# Mutations in a minibinder against a DUF402 domain-containing protein

The target is a DUF402 domain-containing protein from Nocardioides. The surface the binder covers is mostly the exposed edges of two β-strands, with nonpolar side chains at the center and charged ones around them. Beside the strands lie a helix and a loop that add a second, largely nonpolar patch. Every pose and every verdict on binding here is computed from predicted structures; nothing is measured.

Target sequence: MSKWGGGAHWEFEGVLLGSDTHGEWIGVPAGTLHVRPGARYVAEVDSVTVLSPTAWSLPTFHAPGIWCTVYVDIASPPRWDHEGEVPVLRSVDLDLDVIRGDTGRVWVDDEDEFAAHRVSLGYPADVVRAALAECQRVHHAVASGHPPYDGSAEGWLARVRGLSPR

Starting binder sequence: QLRKRERGRVRILFFNLEDEEGAEELKEFTIDQVKYLAENYPDNDVFTDEELEEILEKLEDDDLTRAELLKLQLKVNKIIDEVEENQ

This is the structural model for those sequences.
């Protein structure tokens, strides 16, 4: 719970696939092990996440087979940590998520959790403003099918399938 | 074999500030970023040694709140972005 995945400490391996105008694309094949001391789970389907160093969101696009096709975390802009031989991407989760379900329905999740945390954790006013603005922008983009939510992630996702030992 | 693991392999660490271990790790990462600035940009037009020392003092304050930590983290990120753009 307080470690990786459920907290900040889940660690898993992804593959840098390349970049485009939306940012750097990371692939996570189905079966990828997510570990922390004392616990583990595996990814059910292939996914890709696009990273931009200035964006307050981390969009993930899933292959079919689970309850959602798009899951966008609202989070602080990602930062690379150069420690060690493997680059580590770090971002602070800000609760809000924009989701496109497997039926095509689009919604914002965890608004009540965000509201509670902005008080209990004391999110600074400029962080709250950035998170809410990004959430609204992403919600509109996902619902309207604006790039990269227009199906253009399919090419990146296809590259992950070629990498998976199943 | 180790070179193959570096072929685009990355790790993802997603901080949850409600989690005390997550907040502690974010603090440690932010301290490391300040050290990175001091070590790699001793002569720069963006920050002074006094500014970095003030940030470190706040990060090491026993009364540091999660809100203050997040604010400092984002401030340090901005400083890094500015100094690296001046390259």
């Amino acid at each position: 719970m307080s470690k990786w995945g459920g907290g900040a400490h889940w660690e898993f391996e992804g593959v840098l696939l390349g970049s485009d105008t939306h940012g750097e694309w990371i692939g996570v094949p189905a079966g990828t092990l997510h570990v922390r001391p004392g616990a583990r789970y595996v990814a059910e389907v292939d996914s890709v996440t696009v990273l931009s160093p200035t964006a307050w969101s981390l969009p993930t696009f899933h292959a079919p087979g689970i309850w959602c096709t798009v899951y966008v975390d609202i989070a602080s802009p990602p930062r690379w940590d150069h420690e060690g031989e493997v680059p580590v991407l770090r971002s602070v989760d800000l609760d809000l998520d924009v989701i496109r379900g497997d039926t095509g329905r689009v919604w914002v999740d965890d608004e009540d959790e965000f509201a509670a945390h902005r008080v209990s954790l004391g999110y600074p006013a400029d962080v709250v403003r950035a998170a809410l603005a990004e959430c609204q922008r992403v919600h509109h983009a996902v619902a309207s099918g604006h790039p990269p939510y227009d199906g253009s992630a399919e090419g990146w996702l296809a590259r992950v399938r070629g990498l998976s030992p199943r | 074999q180790l070179r193959k693991r570096e072929r685009g392999r990355v790790r993802i660490l997603f901080f949850n500030l409600e989690d005390e271990e997550g907040a502690e790790e974010l603090k440690e990462f932010t301290i490391d970023q300040v050290k990175y600035l001091a070590e790699n940009y001793p002569d720069n037009d963006v920050f002074t040694d006094e500014e970095l020392e003030e940030i470190l003092e706040k990060l090491e304050d026993d009364d540091l709140t999660r809100a203050e930590l997040l604010k400092l983290q984002l401030k340090v990120n901005k400083i890094i972005d500015e100094v690296e753009e001046n390259q």

The binder is an 87-residue minibinder, and three of its parts touch the target. Its first strand, R9 to F15, runs between two target strands and forms backbone hydrogen bonds with both, for example V10 with the target's G14 and L13 with the target's L89 and S91. Its helix 1 places L26 against the target's V92 and F29 against the target's R79, D81 and R90. Its helix 3 covers the target's L121 to V127 region and reaches W56. Salt bridges join the binder's R9, R11 and D81 to the target's E13, E11 and R79. Each mutant below is compared with the baseline, the best design so far.

1. L70V in the binder weakens predicted binding to the target, and by a large margin, so the baseline stays. L70 sits on helix 3, where its side chain rests against the target's P124 and V127. With V70, the prediction no longer settles on a dependable bound arrangement, so there are no new contacts to read. Valine is also nonpolar but smaller, and it may fill this patch less well.

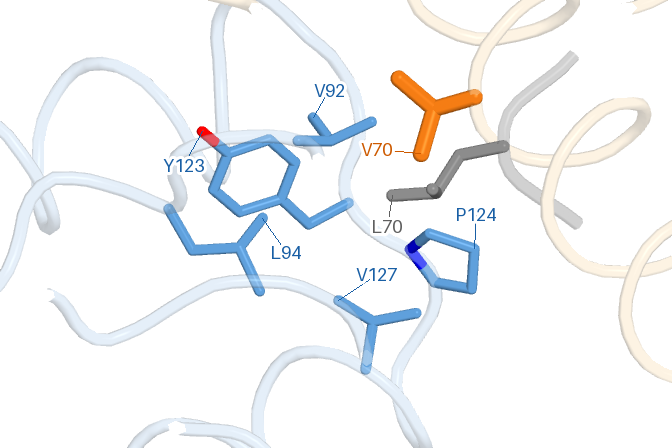
The L70V site, with the old side chain in gray, the new one in orange and target residues including Y123, P124 and V127 in blue. In every panel, a dashed line is a polar contact in that particular model; a bond that most other predictions lack is treated as absent in the text.

2. It seems that F14M, when placed in the baseline, is favorable to predicted binding, and the mutant becomes the new baseline. Position 14 is on the binder's first strand. F14 touches the target's L58, D73, A75, S91 and D93. M14 keeps L58, D73 and D93, gives up A75 and S91, and gains a backbone hydrogen bond with the target's W10. Perhaps a flexible, non-aromatic side chain suits this mixed polar and nonpolar site better than a rigid ring.

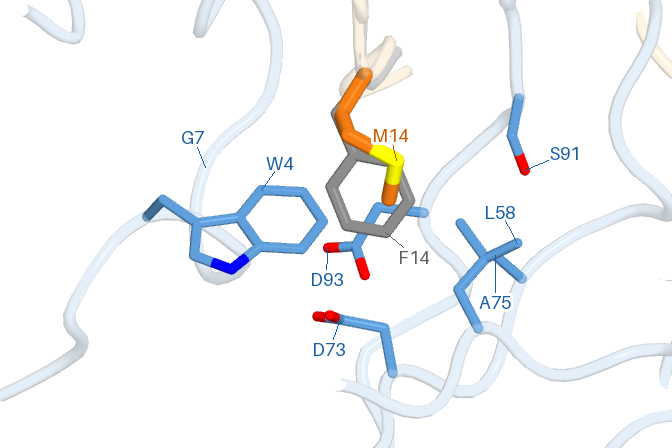
The F14M site, with target residues including W4, L58, D73 and D93.

3. Seemingly, the R5E mutant's predicted affinity for the target is about the same as the baseline's, and the baseline is kept. Position 5 lies in the loop before the first strand. Neither R5 nor E5 holds a steady contact with the target. Even a full reversal of charge changes little here, probably because nothing on the target is close enough to respond consistently.

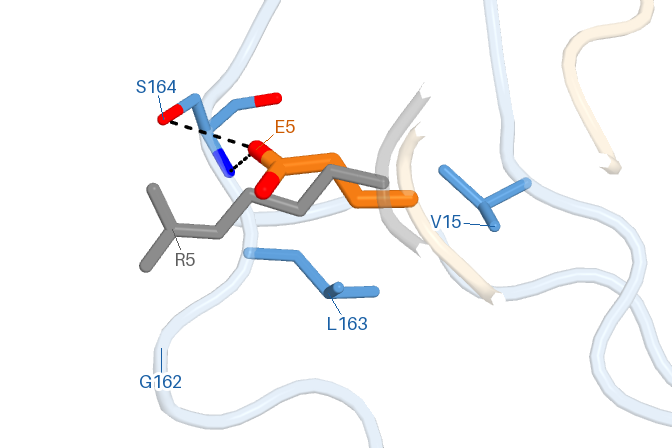
The R5E site, with target residues V15, G162, L163 and S164.

4. L26I in the binder leaves predicted binding to the target about as it is, so the baseline stays. L26, on helix 1, rests against the target's V92, and I26 does the same. Nearby, the binder's F15 exchanges its contact with V92 for one with the target's H9. Leucine and isoleucine are equal in size and both nonpolar, which likely explains the small effect.

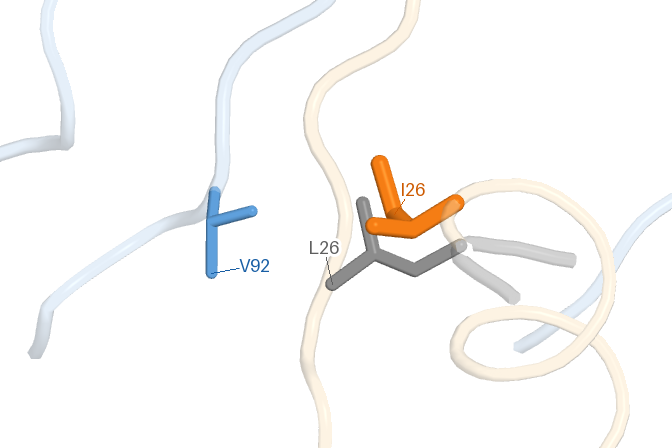
The L26I site, with target residue V92.

5. It seems that L26A, when placed in the baseline, is unfavorable to predicted binding, and the baseline is unchanged. The position is the same, but the side chain is now much smaller. L26 touches the target's V92; A26 has no steady contact with the target. The binder's D32 also comes close to the target's D81, which carries the same charge. The lost nonpolar contact is the likelier reason, since isoleucine keeps it and holds its ground.

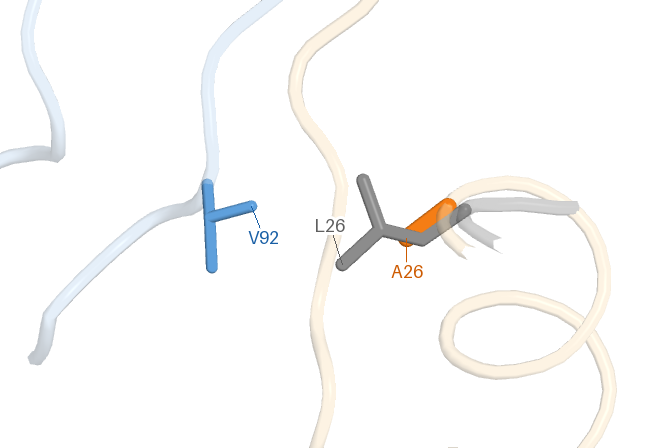
The L26A site, with target residue V92.

6. Seemingly, the V10G mutant's predicted affinity for the target is far lower than the baseline's, and the baseline is kept. V10 is on the first strand, with a backbone hydrogen bond to the target's G14 and a side chain against G14, I26 and W80. With G10, no trustworthy bound arrangement emerges. Glycine has no side chain to offer the nonpolar I26 and W80, which may be what costs the design.

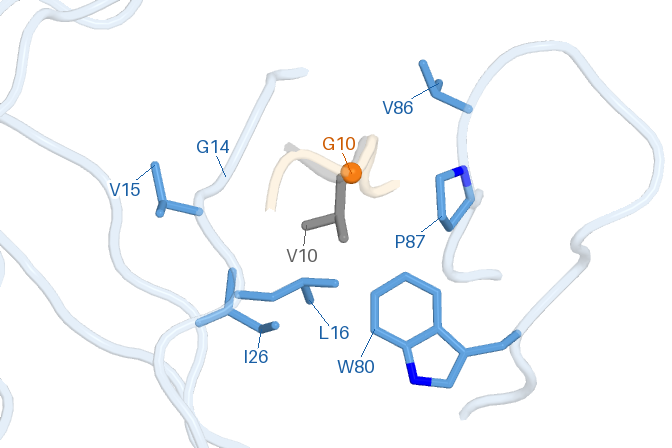
The V10G site, with target residues including G14, L16, I26 and W80.

7. E18A in the binder leaves predicted binding to the target about as it is, so the baseline stays. E18, in the loop after the first strand, hydrogen-bonds to the target's H117 but also lies near the target's E113, a like charge. A18 still touches H117 but loses the hydrogen bond, along with the crowding of negative charges. Those two losses may roughly cancel.

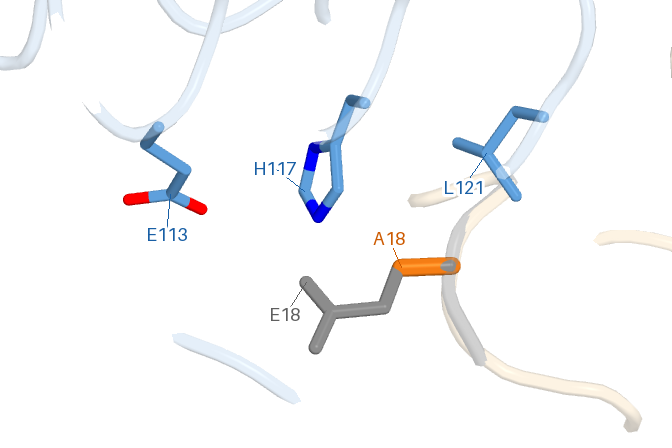
The E18A site, with target residues E113, H117 and L121.

8. It seems that L74F, when placed in the baseline, is inconsequential for predicted binding, and the baseline is unchanged. L74, on helix 3, touches the target's W56. The larger, aromatic F74 touches W56, S76 and V127. Elsewhere, the binder's E25 loses its hydrogen bond to the target's H9, and L70 trades V127 for Y123. The wider reach of F74 may be offset by these losses.

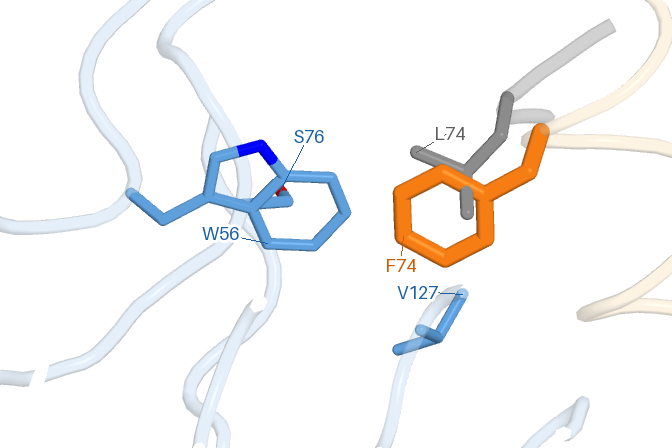
The L74F site, with target residues W56, S76 and V127.

9. Seemingly, the K4G mutant's predicted affinity for the target is about the same as the baseline's, and the baseline is kept. Position 4 is in the loop near the start of the binder. K4 has no steady contact with the target, and neither does G4. Removing a long, charged side chain matters little where it has no lasting partner.

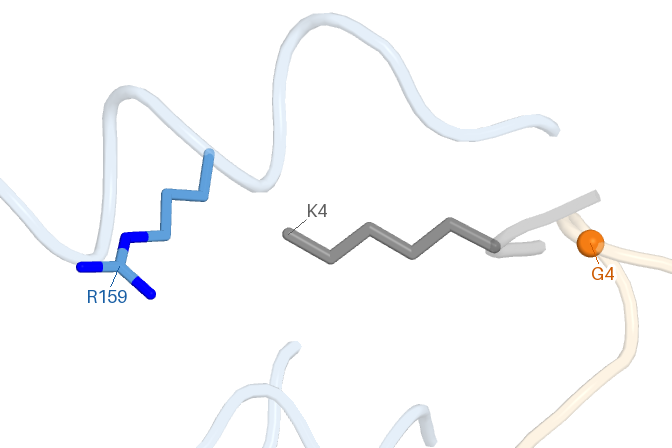
The K4G site, with target residue R159.

10. E25L in the binder leaves predicted binding to the target about as it is, so the baseline stays. E25, on helix 1, hydrogen-bonds to the target's H9. L25 cannot do that through its side chain, but it rests against H9 instead. The binder's E21 also begins to touch the target's A8. One kind of contact with H9 seems to stand in for the other.

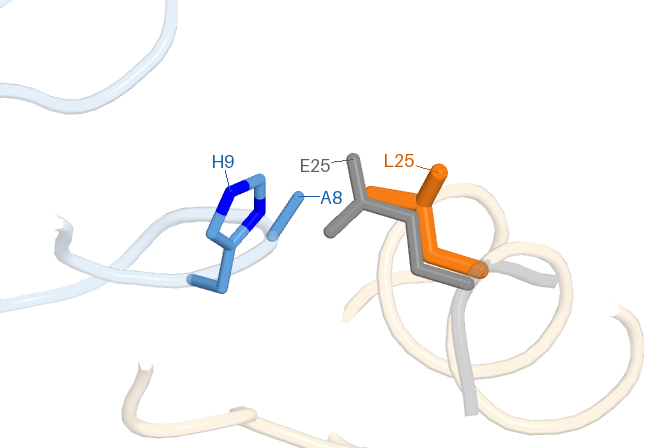
The E25L site, with target residues A8 and H9.

11. It seems that F15Q, when placed in the baseline, is inconsequential for predicted binding, and the baseline is unchanged. F15, at the end of the first strand, touches the target's R90 and V92 with its side chain and hydrogen-bonds through its backbone to S91 and D93. Q15 loses the side-chain contacts but keeps both backbone bonds. The retained backbone pairing may be what matters most here.

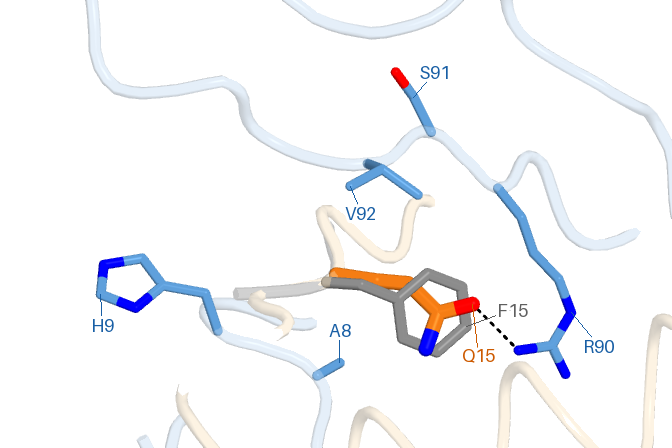
The F15Q site, with target residues including H9, R90, S91 and V92.

12. Seemingly, the F29Q mutant's predicted affinity for the target is lower than the baseline's, and the baseline is kept. F29, on helix 1, lies against the target's R79, D81 and R90. Q29 keeps R90 and gains a hydrogen bond to it, but loses R79 and D81. Glutamine is smaller and not aromatic, and the one new bond apparently does not make up for the narrower coverage.

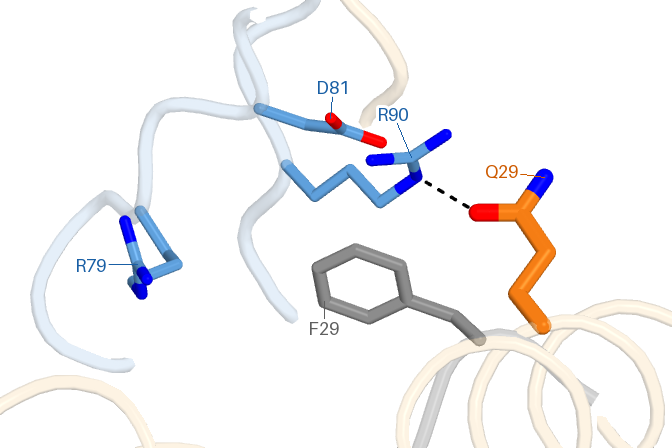
The F29Q site, with target residues R79, D81 and R90.

13. R5H in the binder leaves predicted binding to the target about as it is, so the baseline stays. This is the loop position tried earlier with glutamate. Like R5, H5 has no steady contact with the target. Arginine, glutamate and histidine all perform alike, which fits a position outside the working interface.

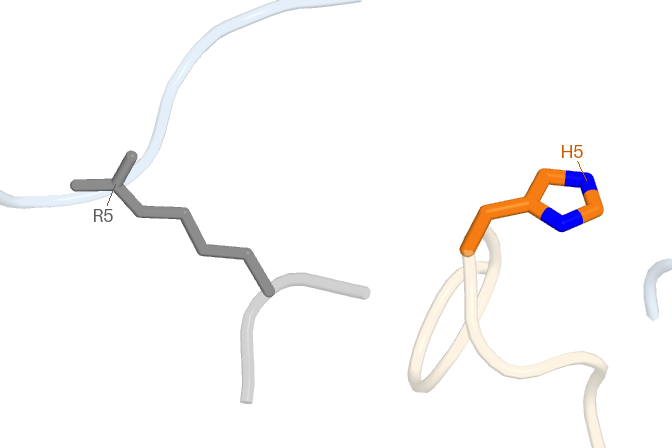
The R5H site, with the old binder laid onto the new pose; no target residue is close enough to be drawn.

14. It seems that R66V, when placed in the baseline, is favorable to predicted binding, and the mutant becomes the new baseline. Position 66 is on helix 3, and both R66 and V66 touch the target's L121. Elsewhere, the binder's I12 gains a contact with the target's I26, and L70 gains one with Y123. An uncharged, nonpolar side chain is plausibly a better neighbor for a leucine than arginine is.

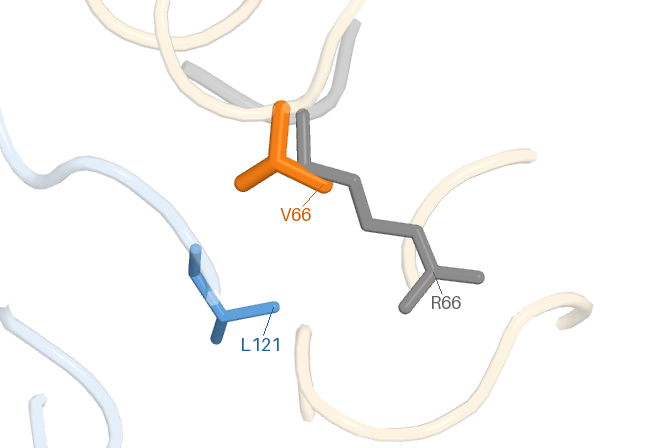
The R66V site, with target residue L121.

15. Seemingly, the V10N mutant's predicted affinity for the target is far lower than the baseline's, and the baseline is kept. V10 now touches the target's G14, L16 and I26. N10 keeps the backbone hydrogen bond with G14 and adds one from its side chain to G14's backbone, yet it loses L16 and I26 and touches W80 instead. The binder's G8 and M14 also lose backbone bonds to the target's L16 and W10. A polar side chain seems ill suited to this nonpolar spot.

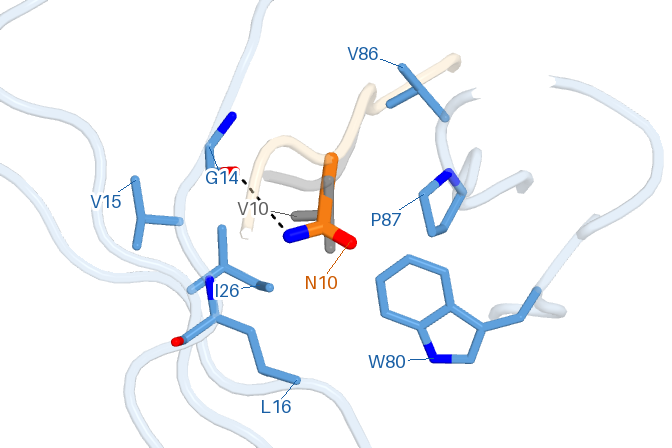
The V10N site, with target residues including G14, L16, I26 and W80.

16. G8L in the binder weakens predicted binding to the target, so the baseline stays. G8, in the loop just before the first strand, has a backbone hydrogen bond with the target's L16. L8 keeps that bond and adds a side-chain contact with L16, which alone would look helpful. On helix 3, however, the binder's A67 loses its backbone bond with the target's L121. The contacts do not settle which change matters.

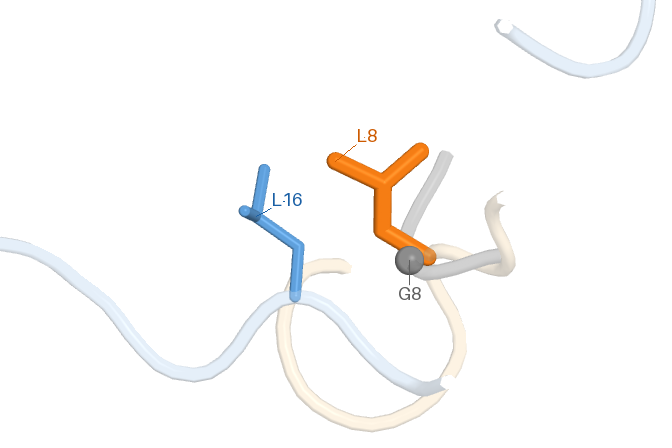
The G8L site, with target residue L16.

17. It seems that V66W, when placed in the baseline, is strongly unfavorable to predicted binding, and the baseline is unchanged. V66 touches the target's L121; W66 touches V92 instead. The neighboring A67 loses its backbone hydrogen bond with L121, and E25 loses its bond to H9. Tryptophan is nonpolar enough but far larger than valine, so its bulk probably disturbs how helix 3 sits.

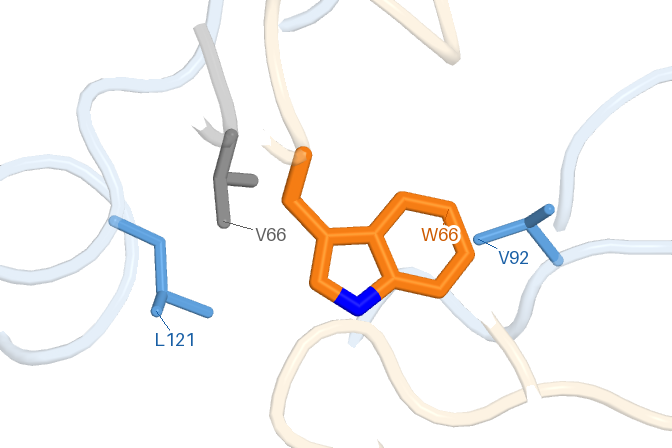
The V66W site, with target residues V92 and L121.

18. Seemingly, the A67G mutant's predicted affinity for the target is higher than the baseline's, and the mutant becomes the new baseline. A67, on helix 3, has a backbone hydrogen bond with the target's L121 and touches G122. G67 keeps the bond and drops the contact with G122. M14 gains the target's S91, while I12 loses I26. The contacts do not clearly explain the gain, though a smaller residue may ease a tight spot.

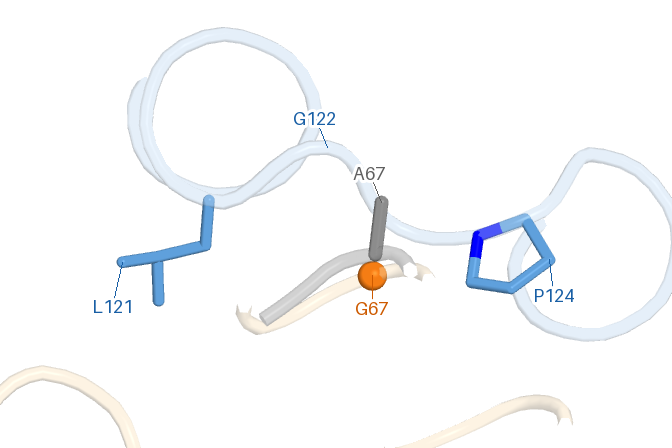
The A67G site, with target residues L121, G122 and P124.

The best design overall is this last mutant, which carries F14M/R66V/A67G and is predicted to bind far better than the starting design.

Final binder sequence: QLRKRERGRVRILMFNLEDEEGAEELKEFTIDQVKYLAENYPDNDVFTDEELEEILEKLEDDDLTVGELLKLQLKVNKIIDEVEENQ

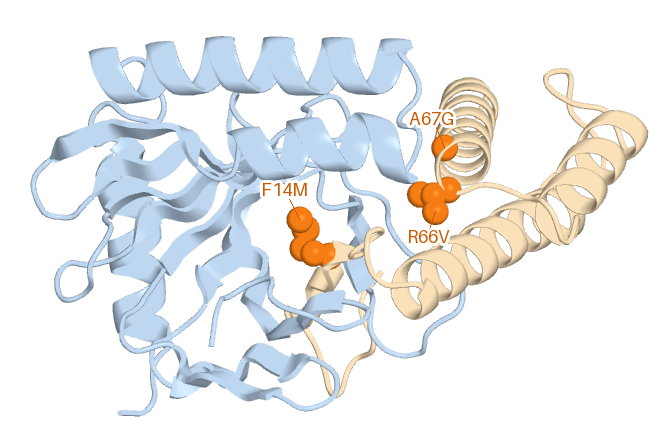
The whole final complex, with the target in pale blue, the binder in pale orange and the side chains that differ from the start as orange spheres.

What does this target want from a binder? The predictions favor a first strand that pairs through its backbone with both target strands. Within it, position 10 calls for a nonpolar side chain such as valine, since glycine and asparagine both cost a great deal. Position 14 favors methionine over phenylalanine, while position 15 accepts glutamine as long as its backbone bonds remain. Just before the strand, glycine at position 8 is preferred to leucine.

On helix 1, position 26 needs a nonpolar side chain of leucine's size, not alanine's, and position 29 favors phenylalanine over glutamine. On helix 3, leucine at position 70 is much preferred to valine. Position 66 favors valine over arginine and strongly disfavors tryptophan, and position 67 favors glycine over alanine. Positions 4, 5, 18, 25 and 74 tolerate the mutations tried. The salt bridges from R9, R11 and D81 persist in the final design, but no mutant tests them. Many positions rest on a single mutation, so these are leanings of the predictions, not rules.